The target is a DUF3343 domain-containing protein from Tissierellia.

Target sequence: MEESLLLTFESVNFTMMTEKKLLDKEISLRTIPTPREISNSCGLAIKMDYKYRQEIESLMQDLPIKALWKFIKNSDGENIAELLK

Starting nanobody, numbered sequentially along the chain: EVQLQASGGGLVQPGGSLRLSCAASGITSSISRTSWYRQAPGKQREVVATITSRGNTFYQDSVEGRFTISRDMAKNTVYLQMNSLKPEDTAVYFCNALLSGDPRIEYWGQGTQVTVSS

Predicted structure:
């Protein structure tokens, strides 16, 4: 079972703004196509280790993040997205 | 519930200005952020500007420096000041609000038409 933190956005522009600021803070991340399990978001999302959850929650008001998700890949290879905020 | 009412659209010449208003009513203390979107004929709806509950603002590149989002907490109203308007800003503008407890719950106002002539 793999767990990660996923950040979703209203536009690609907001995704790229957020990516730059998080990289400047030396947070390890990957920018990926938004998983199919998630609707009402643009096609580009940011994925990182779940350990960053508390740090990202404290930053949400300073960044144009639409929603925060726990992203789980279970042992059957299925992806599950749980809304956090 | 929250209800949003957008107003302030109209016809303006290129280079002109308009101020849009998004008045919120109902249980407004639960709103975490408010955004303006626009949709031109035949195009997808796009976010233009966002203001968070902390007052931080974010803009689409095409409007940055020309548009300003702001709020009046006493009136539960969010504004979009639109300066240096261009024909490509012609669209129906919508306001949108997200709840702090569940951002999958969002509210939309009726659209207000902005037309920049010629």
């Amino acid at each position: 079972m793999e767990e990660s933190l996923l950040l979703t956005f209203e536009s690609v522009n907001f995704t790229m703004m957020t990516e730059k600021k998080l990289l400047d803070k030396e947070i390890s991340l990957r920018t990926i196509p938004t998983p199919r399990e998630i609707s009402n978001s643009c096609g580009l999302a940011i994925k990182m280790d779940y350990k960053y959850r508390q740090e990202i929650e404290s930053l949400m008001q300073d960044l144009p993040i639409k929603a925060l998700w726990k992203f789980i890949k279970n042992s059957d290879g299925e992806n599950i997205a749980e809304l956090l905020k | 519930e929250v209800q949003l009412q957008a107003s302030g659209g109209g016809l303006v010449q290129p280079g002109g200005s308009l101020r849009l208003s998004c008045a919120a009513s109902g249980i407004t203390s639960s709103i975490s952020r408010t955004s303006w979107y626009r949709q031109a004929p035949g195009k997808q709806r796009e976010v233009v500007a966002t203001i968070t509950s902390r007052g931080n603002t974010f803009y689409q590149d095409s409007v940055e420096g020309r548009f300003t989002i702001s709020r009046d907490m006493a009136k539960n109203t969010v504004y979009l000041q639109m300066n240096s308007l261009k024909p490509e800003d012609t669209a129906v503008y919508f306001c949108n609000a997200l709840l702090s407890g569940d951002p999958r719950i969002e509210y939309w106002g009726q659209g207000t038409q902005v037309t920049v002539s010629s």

All structures and effects of edits described here are computed predictions, not measurements.

Should the binder's R33N edit go into affinity maturation? It is optional, since predicted binding is about the same. In CDR1, asparagine keeps the hydrogen bond that arginine makes to the backbone of target I65, which may be why the shorter, neutral side chain is tolerated. The starting design remains the baseline.

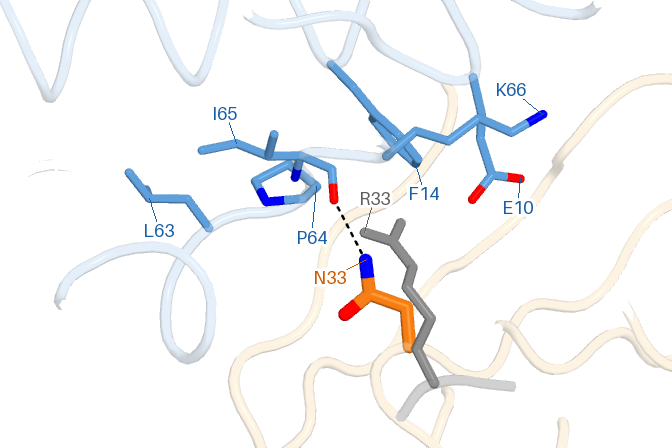
R33N is shown near target E10, F14 and L63 to K66, with the old side chain gray, the new one orange and target residues blue. These views use one predicted model apiece and draw its polar contacts as dashes; the discussion ignores those that don't recur across predictions.

Suppose F58W and Y59I are both present: is this a poorer binder? Yes, it is predicted to be far poorer. In CDR2, F58 rests against target F14, D62, L63 and P64, while Y59 only grazes the target. The candidate cannot be placed reliably, so its contacts are unknown. Tryptophan may be too bulky for that largely hydrophobic patch, but either edit could be responsible, and both are dropped.

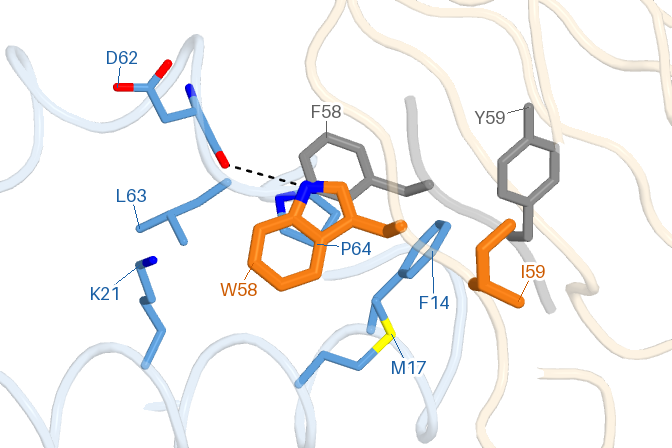
F58W and Y59I are shown with target F14, M17, K21, D62, L63 and P64.

Does binding go down after Y59H? No, it is predicted to go up, and this candidate becomes the baseline. Like tyrosine, histidine only brushes target N13, F14 and M17, so its own contacts do not explain the gain. The benefit may be indirect, as the binder's neighbouring Q60 now hydrogen-bonds to target S11 and lies against target N13.

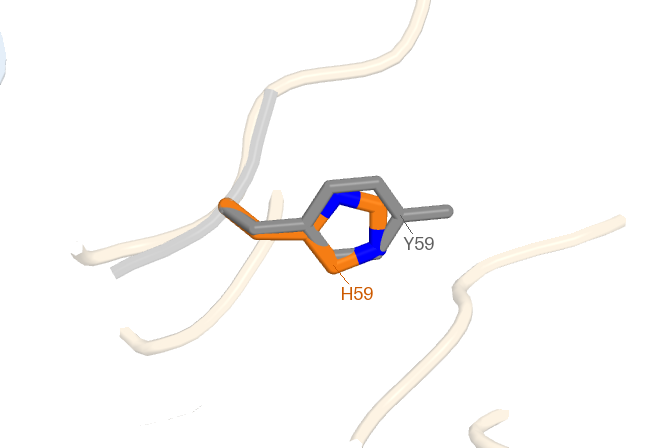
Y59H is shown with no target residue near enough to draw.

Which direction does affinity move with F58I? Sharply downward, in the prediction. Phenylalanine's ring covers target F14, D62, L63 and P64, whereas isoleucine yields no trustworthy arrangement of the complex. This lone edit suggests that hydrophobicity is not enough, and that the patch favors the reach and flat face of the ring. F58 stays.

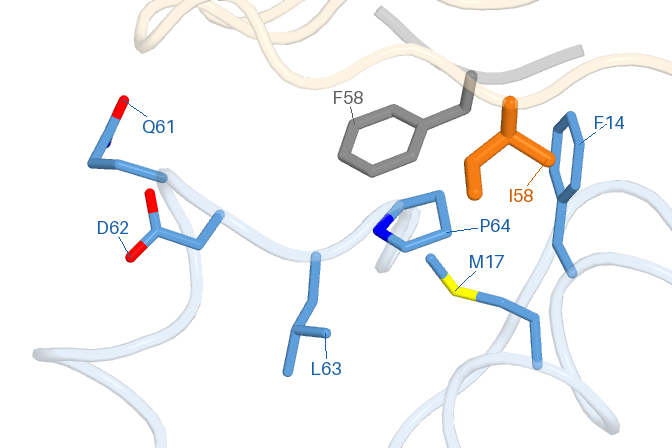
F58I is shown with target F14, M17 and Q61 to P64.

What happens to binding if we go with R104V? It is expected to get much weaker. R104, in CDR3, leans on target L83, and with valine the binder's position becomes uncertain. Arginine's long hydrocarbon stem can cover a leucine, and a short, branched valine may fail to reach it. The baseline keeps R104.

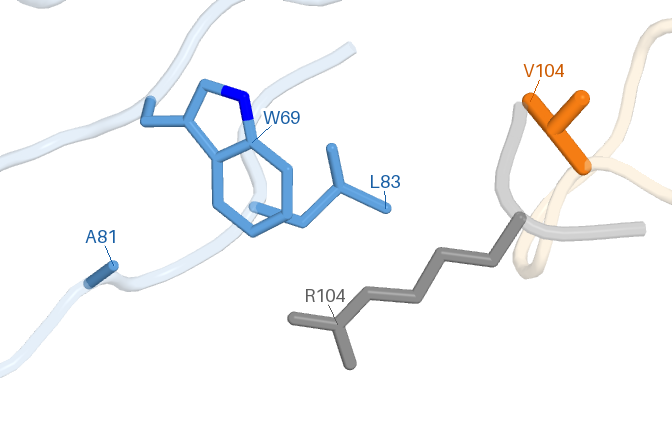
R104V, laid onto the earlier design's pose, is shown with target W69, A81 and L83.

Does a candidate with S53Y and D102E bind more tightly or more loosely than the baseline? More loosely, as modelled. In CDR2, position 53 trades its hydrogen bond to target Q61 for simple packing. In CDR3, D102 scarcely reaches target L83, while E102 forms a salt bridge with target K85. Binder R33 and N56 also lose hydrogen bonds to target I65 and D62, respectively. The new bridge apparently cannot offset the losses, and neither edit is kept.

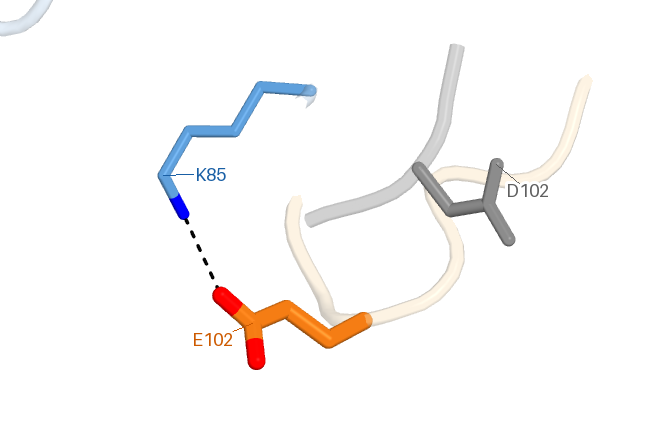
D102E is shown with target K85, the old binder laid onto the new pose.

Should T50N and N56L be taken forward? No, together they seem to undermine predicted binding. Both lie in CDR2. T50 only skims target E10 and F14, whereas N50 hydrogen-bonds to E10, but binder R33 loses its salt bridge to that same glutamate. L56 rests on target D62, giving up asparagine's hydrogen bonds to it and to the target's Q61 backbone. These exchanges may cost more than they return, though neither edit can be singled out.

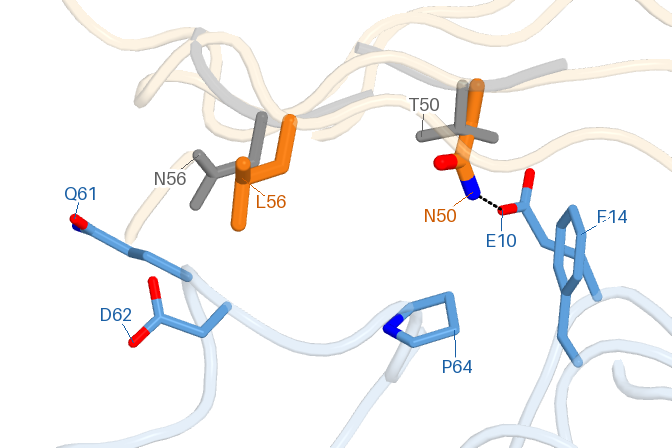
T50N and N56L are shown with target E10, F14, Q61, D62 and P64.

Suppose the binder carries F58S and H59S: does it bind less well? Yes, far less well according to the prediction, so the baseline stands. No dependable model of the complex emerges. H59 has only glancing contacts, while F58 covers the patch around target F14 and P64. Losing that ring to a small polar serine is the likelier cause, given F58I, although H59S may contribute.

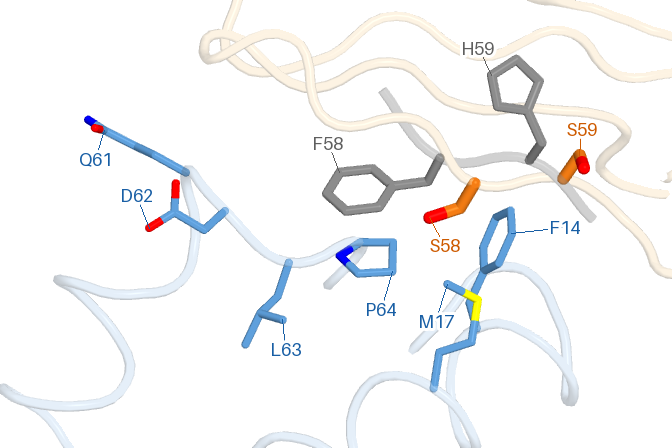
F58S and H59S are shown with target F14, M17 and Q61 to P64.

After S35N and F58L, does binding fall? Yes, computed binding falls, and the pair is set aside. In CDR1, N35 preserves serine's hydrogen bond to target E10. L58 touches target F14, M17 and P64 but lacks phenylalanine's contacts with target D62 and L63, and binder S53 and Q60 lose hydrogen bonds. Leucine may replace the ring only in part, though its effect is not separated from that of S35N.

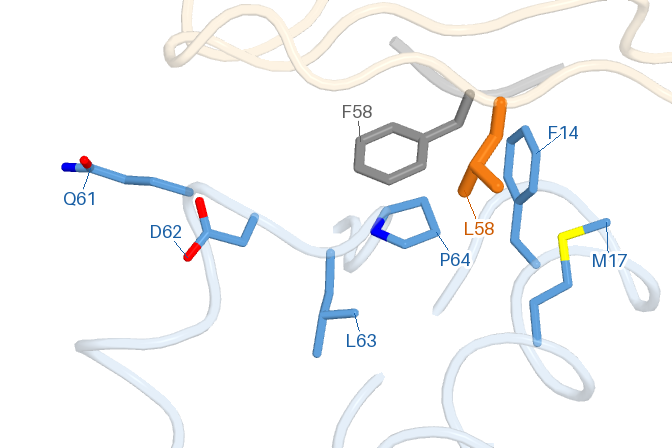
F58L is shown with target F14, M17 and Q61 to P64.

Which way does affinity move with D102L and P103L? Predicted affinity moves downward, so neither CDR3 edit is retained. Position 102 is marginal to the interface either way. P103, however, nestles against target A67, L83 and K85, and L103 finds no lasting contact. The binder shifts, and its R33 loses the salt bridge to target E10. Proline's rigid ring may help hold this loop in a shape that fits.

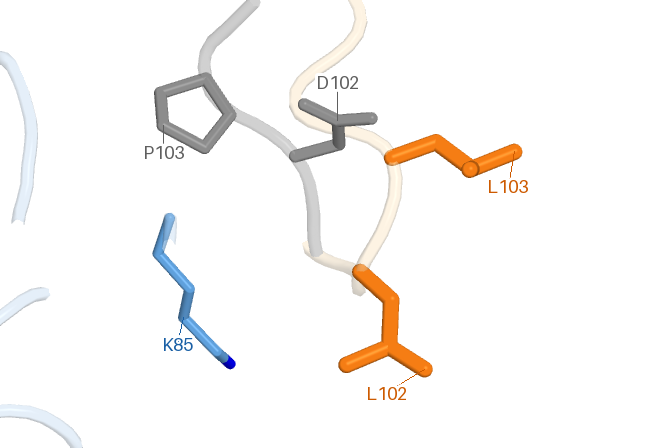
D102L and P103L are shown with target K85, the old binder laid onto the new pose.

What happens to binding with L98G? Very little, in the prediction. Glycine removes this CDR3 leucine's contact with target K66. Binder R33, S53 and Q60 lose hydrogen bonds, while binder T50 gains one to target E10. The leucine's contact appears dispensable, but with nothing gained overall, the baseline keeps L98.

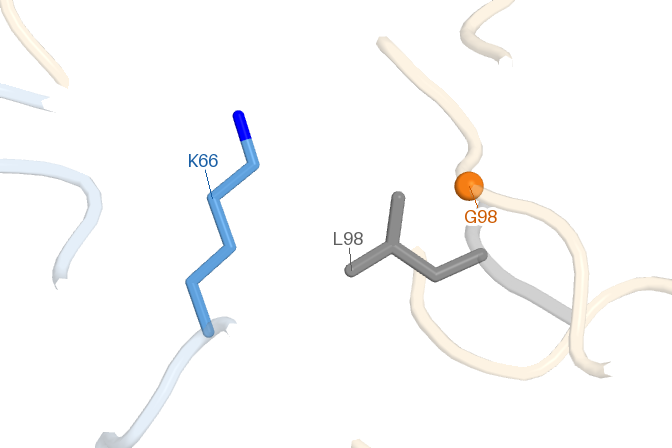
L98G is shown beside target K66.

With S35N and T52S, is the target held more tightly or more loosely? More tightly, as modelled, and both edits join Y59H in the baseline. Before and after, binder position 35 hydrogen-bonds to target E10 and position 52 to target Q61. Binder P103 gains contact with target K66, while binder R33 loses its bond to the target's I65 backbone. These small changes do not clearly explain the gain, and neither edit can claim it alone.

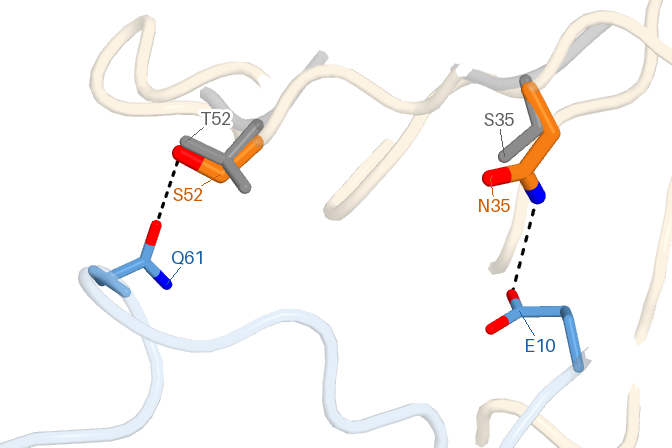
S35N and T52S are shown with target E10 and Q61.

Does N35Q belong in affinity maturation? It is optional, as modelled binding hardly changes. Glutamine keeps the hydrogen bond to target E10 and adds some packing against it, and binder R33 regains its bond to the target's I65 backbone. Serine, asparagine and glutamine all reach this glutamate, suggesting room for donors of different lengths. N35 stays.

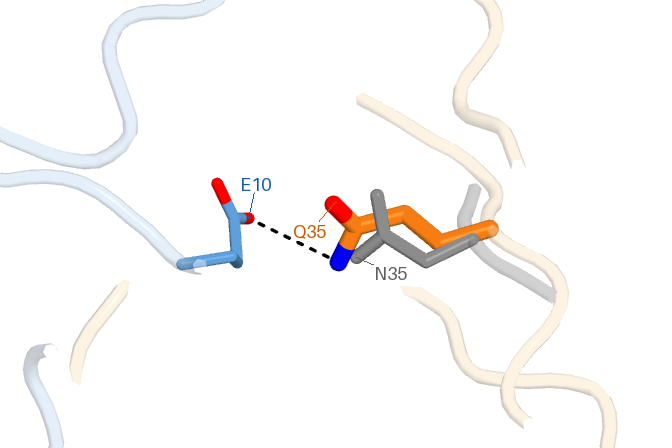
N35Q is shown beside target E10.

Suppose R54K and N56I are made together: is the result a poorer binder? No, it is predicted to be a better one, and it becomes the baseline. In CDR2, K54 keeps arginine's contact with target Q61 and adds a salt bridge to target D62. I56 lies against D62, giving up asparagine's hydrogen bonds to both residues. Binder R33 gains bonds to the target backbone at M60 and I65, and binder Y37 gains one to target E10. Lysine may satisfy the charge of target D62 and so make a hydrophobic neighbour affordable, but the edits are not tested apart.

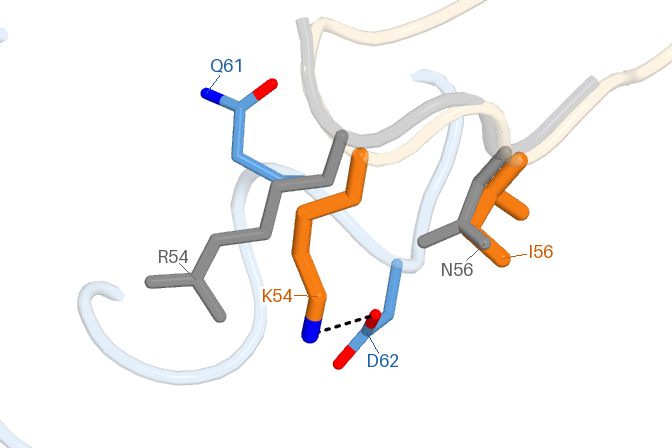
R54K and N56I are shown with target Q61 and D62.

Does binding drop after S32P and T50R? Yes, the predicted drop is large, and both are discarded. In CDR1, P32 loses serine's faint contact with target Q61. R50 keeps threonine's contact with target F14, adding a salt bridge to target E10 and bonds to the target backbone at P64 and I65. Yet binder R33 loses its hold on target M60, L63 and P64 and engages target K66. The new arginine may displace R33, or the adjacent proline may distort its loop.

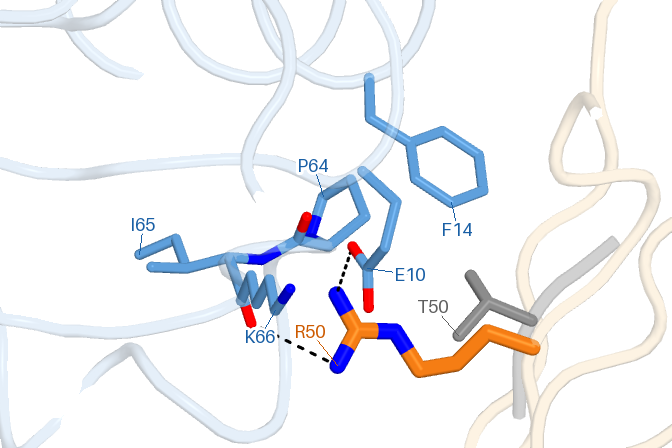
T50R is shown with target E10, F14, P64, I65 and K66.

In which direction does S52K take affinity? Steeply downward in the prediction, so S52 stays. Serine hydrogen-bonds to the backbone of target Q61. The longer lysine bonds instead to the target backbone at M60 and L63, the very bonds that binder R33 loses, along with its contact with target P64. Although R33 gains a salt bridge to target E10, lysine seems to push it out of a more favorable site.

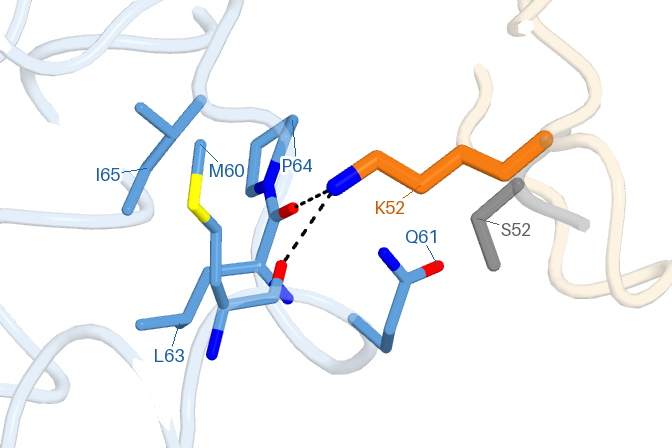
S52K is shown with target M60, Q61, L63, P64 and I65.

The best design overall carries S35N, T52S, R54K, N56I and Y59H, and is predicted to bind far better than the starting nanobody.

Final sequence: EVQLQASGGGLVQPGGSLRLSCAASGITSSISRTNWYRQAPGKQREVVATISSKGITFHQDSVEGRFTISRDMAKNTVYLQMNSLKPEDTAVYFCNALLSGDPRIEYWGQGTQVTVSS

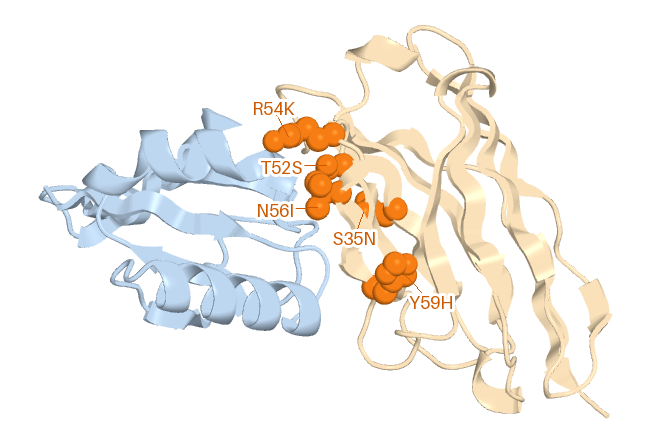
The whole final complex is shown with the target pale blue, the binder pale orange and the side chains that differ from the start as orange spheres.

What does this target want from a binder? The predictions favor phenylalanine at binder position 58, over target F14, M17, L63 and P64. In CDR3 they favor P103 and R104, both against target L83. Target E10 suits hydrogen-bond donors such as binder N35 and Y37, while the binder's framework V47 and D61 meet target F14 and N13, respectively. Around target Q61 and D62, the preferred binder combination is small serines at 52 and 53, lysine at 54 and isoleucine at 56. Histidine is favored over tyrosine at 59 despite little direct contact.

The predictions argue against replacing binder F58, shortening R104 to valine, or putting leucines at both 102 and 103. They also favor leaving binder R33 room to bond to the target backbone at M60, L63 and I65. Asparagine is tolerated at 33 in the starting design, but candidates with a long, positive side chain at 50 or 52 fare far worse, even though that side chain makes new contacts of its own.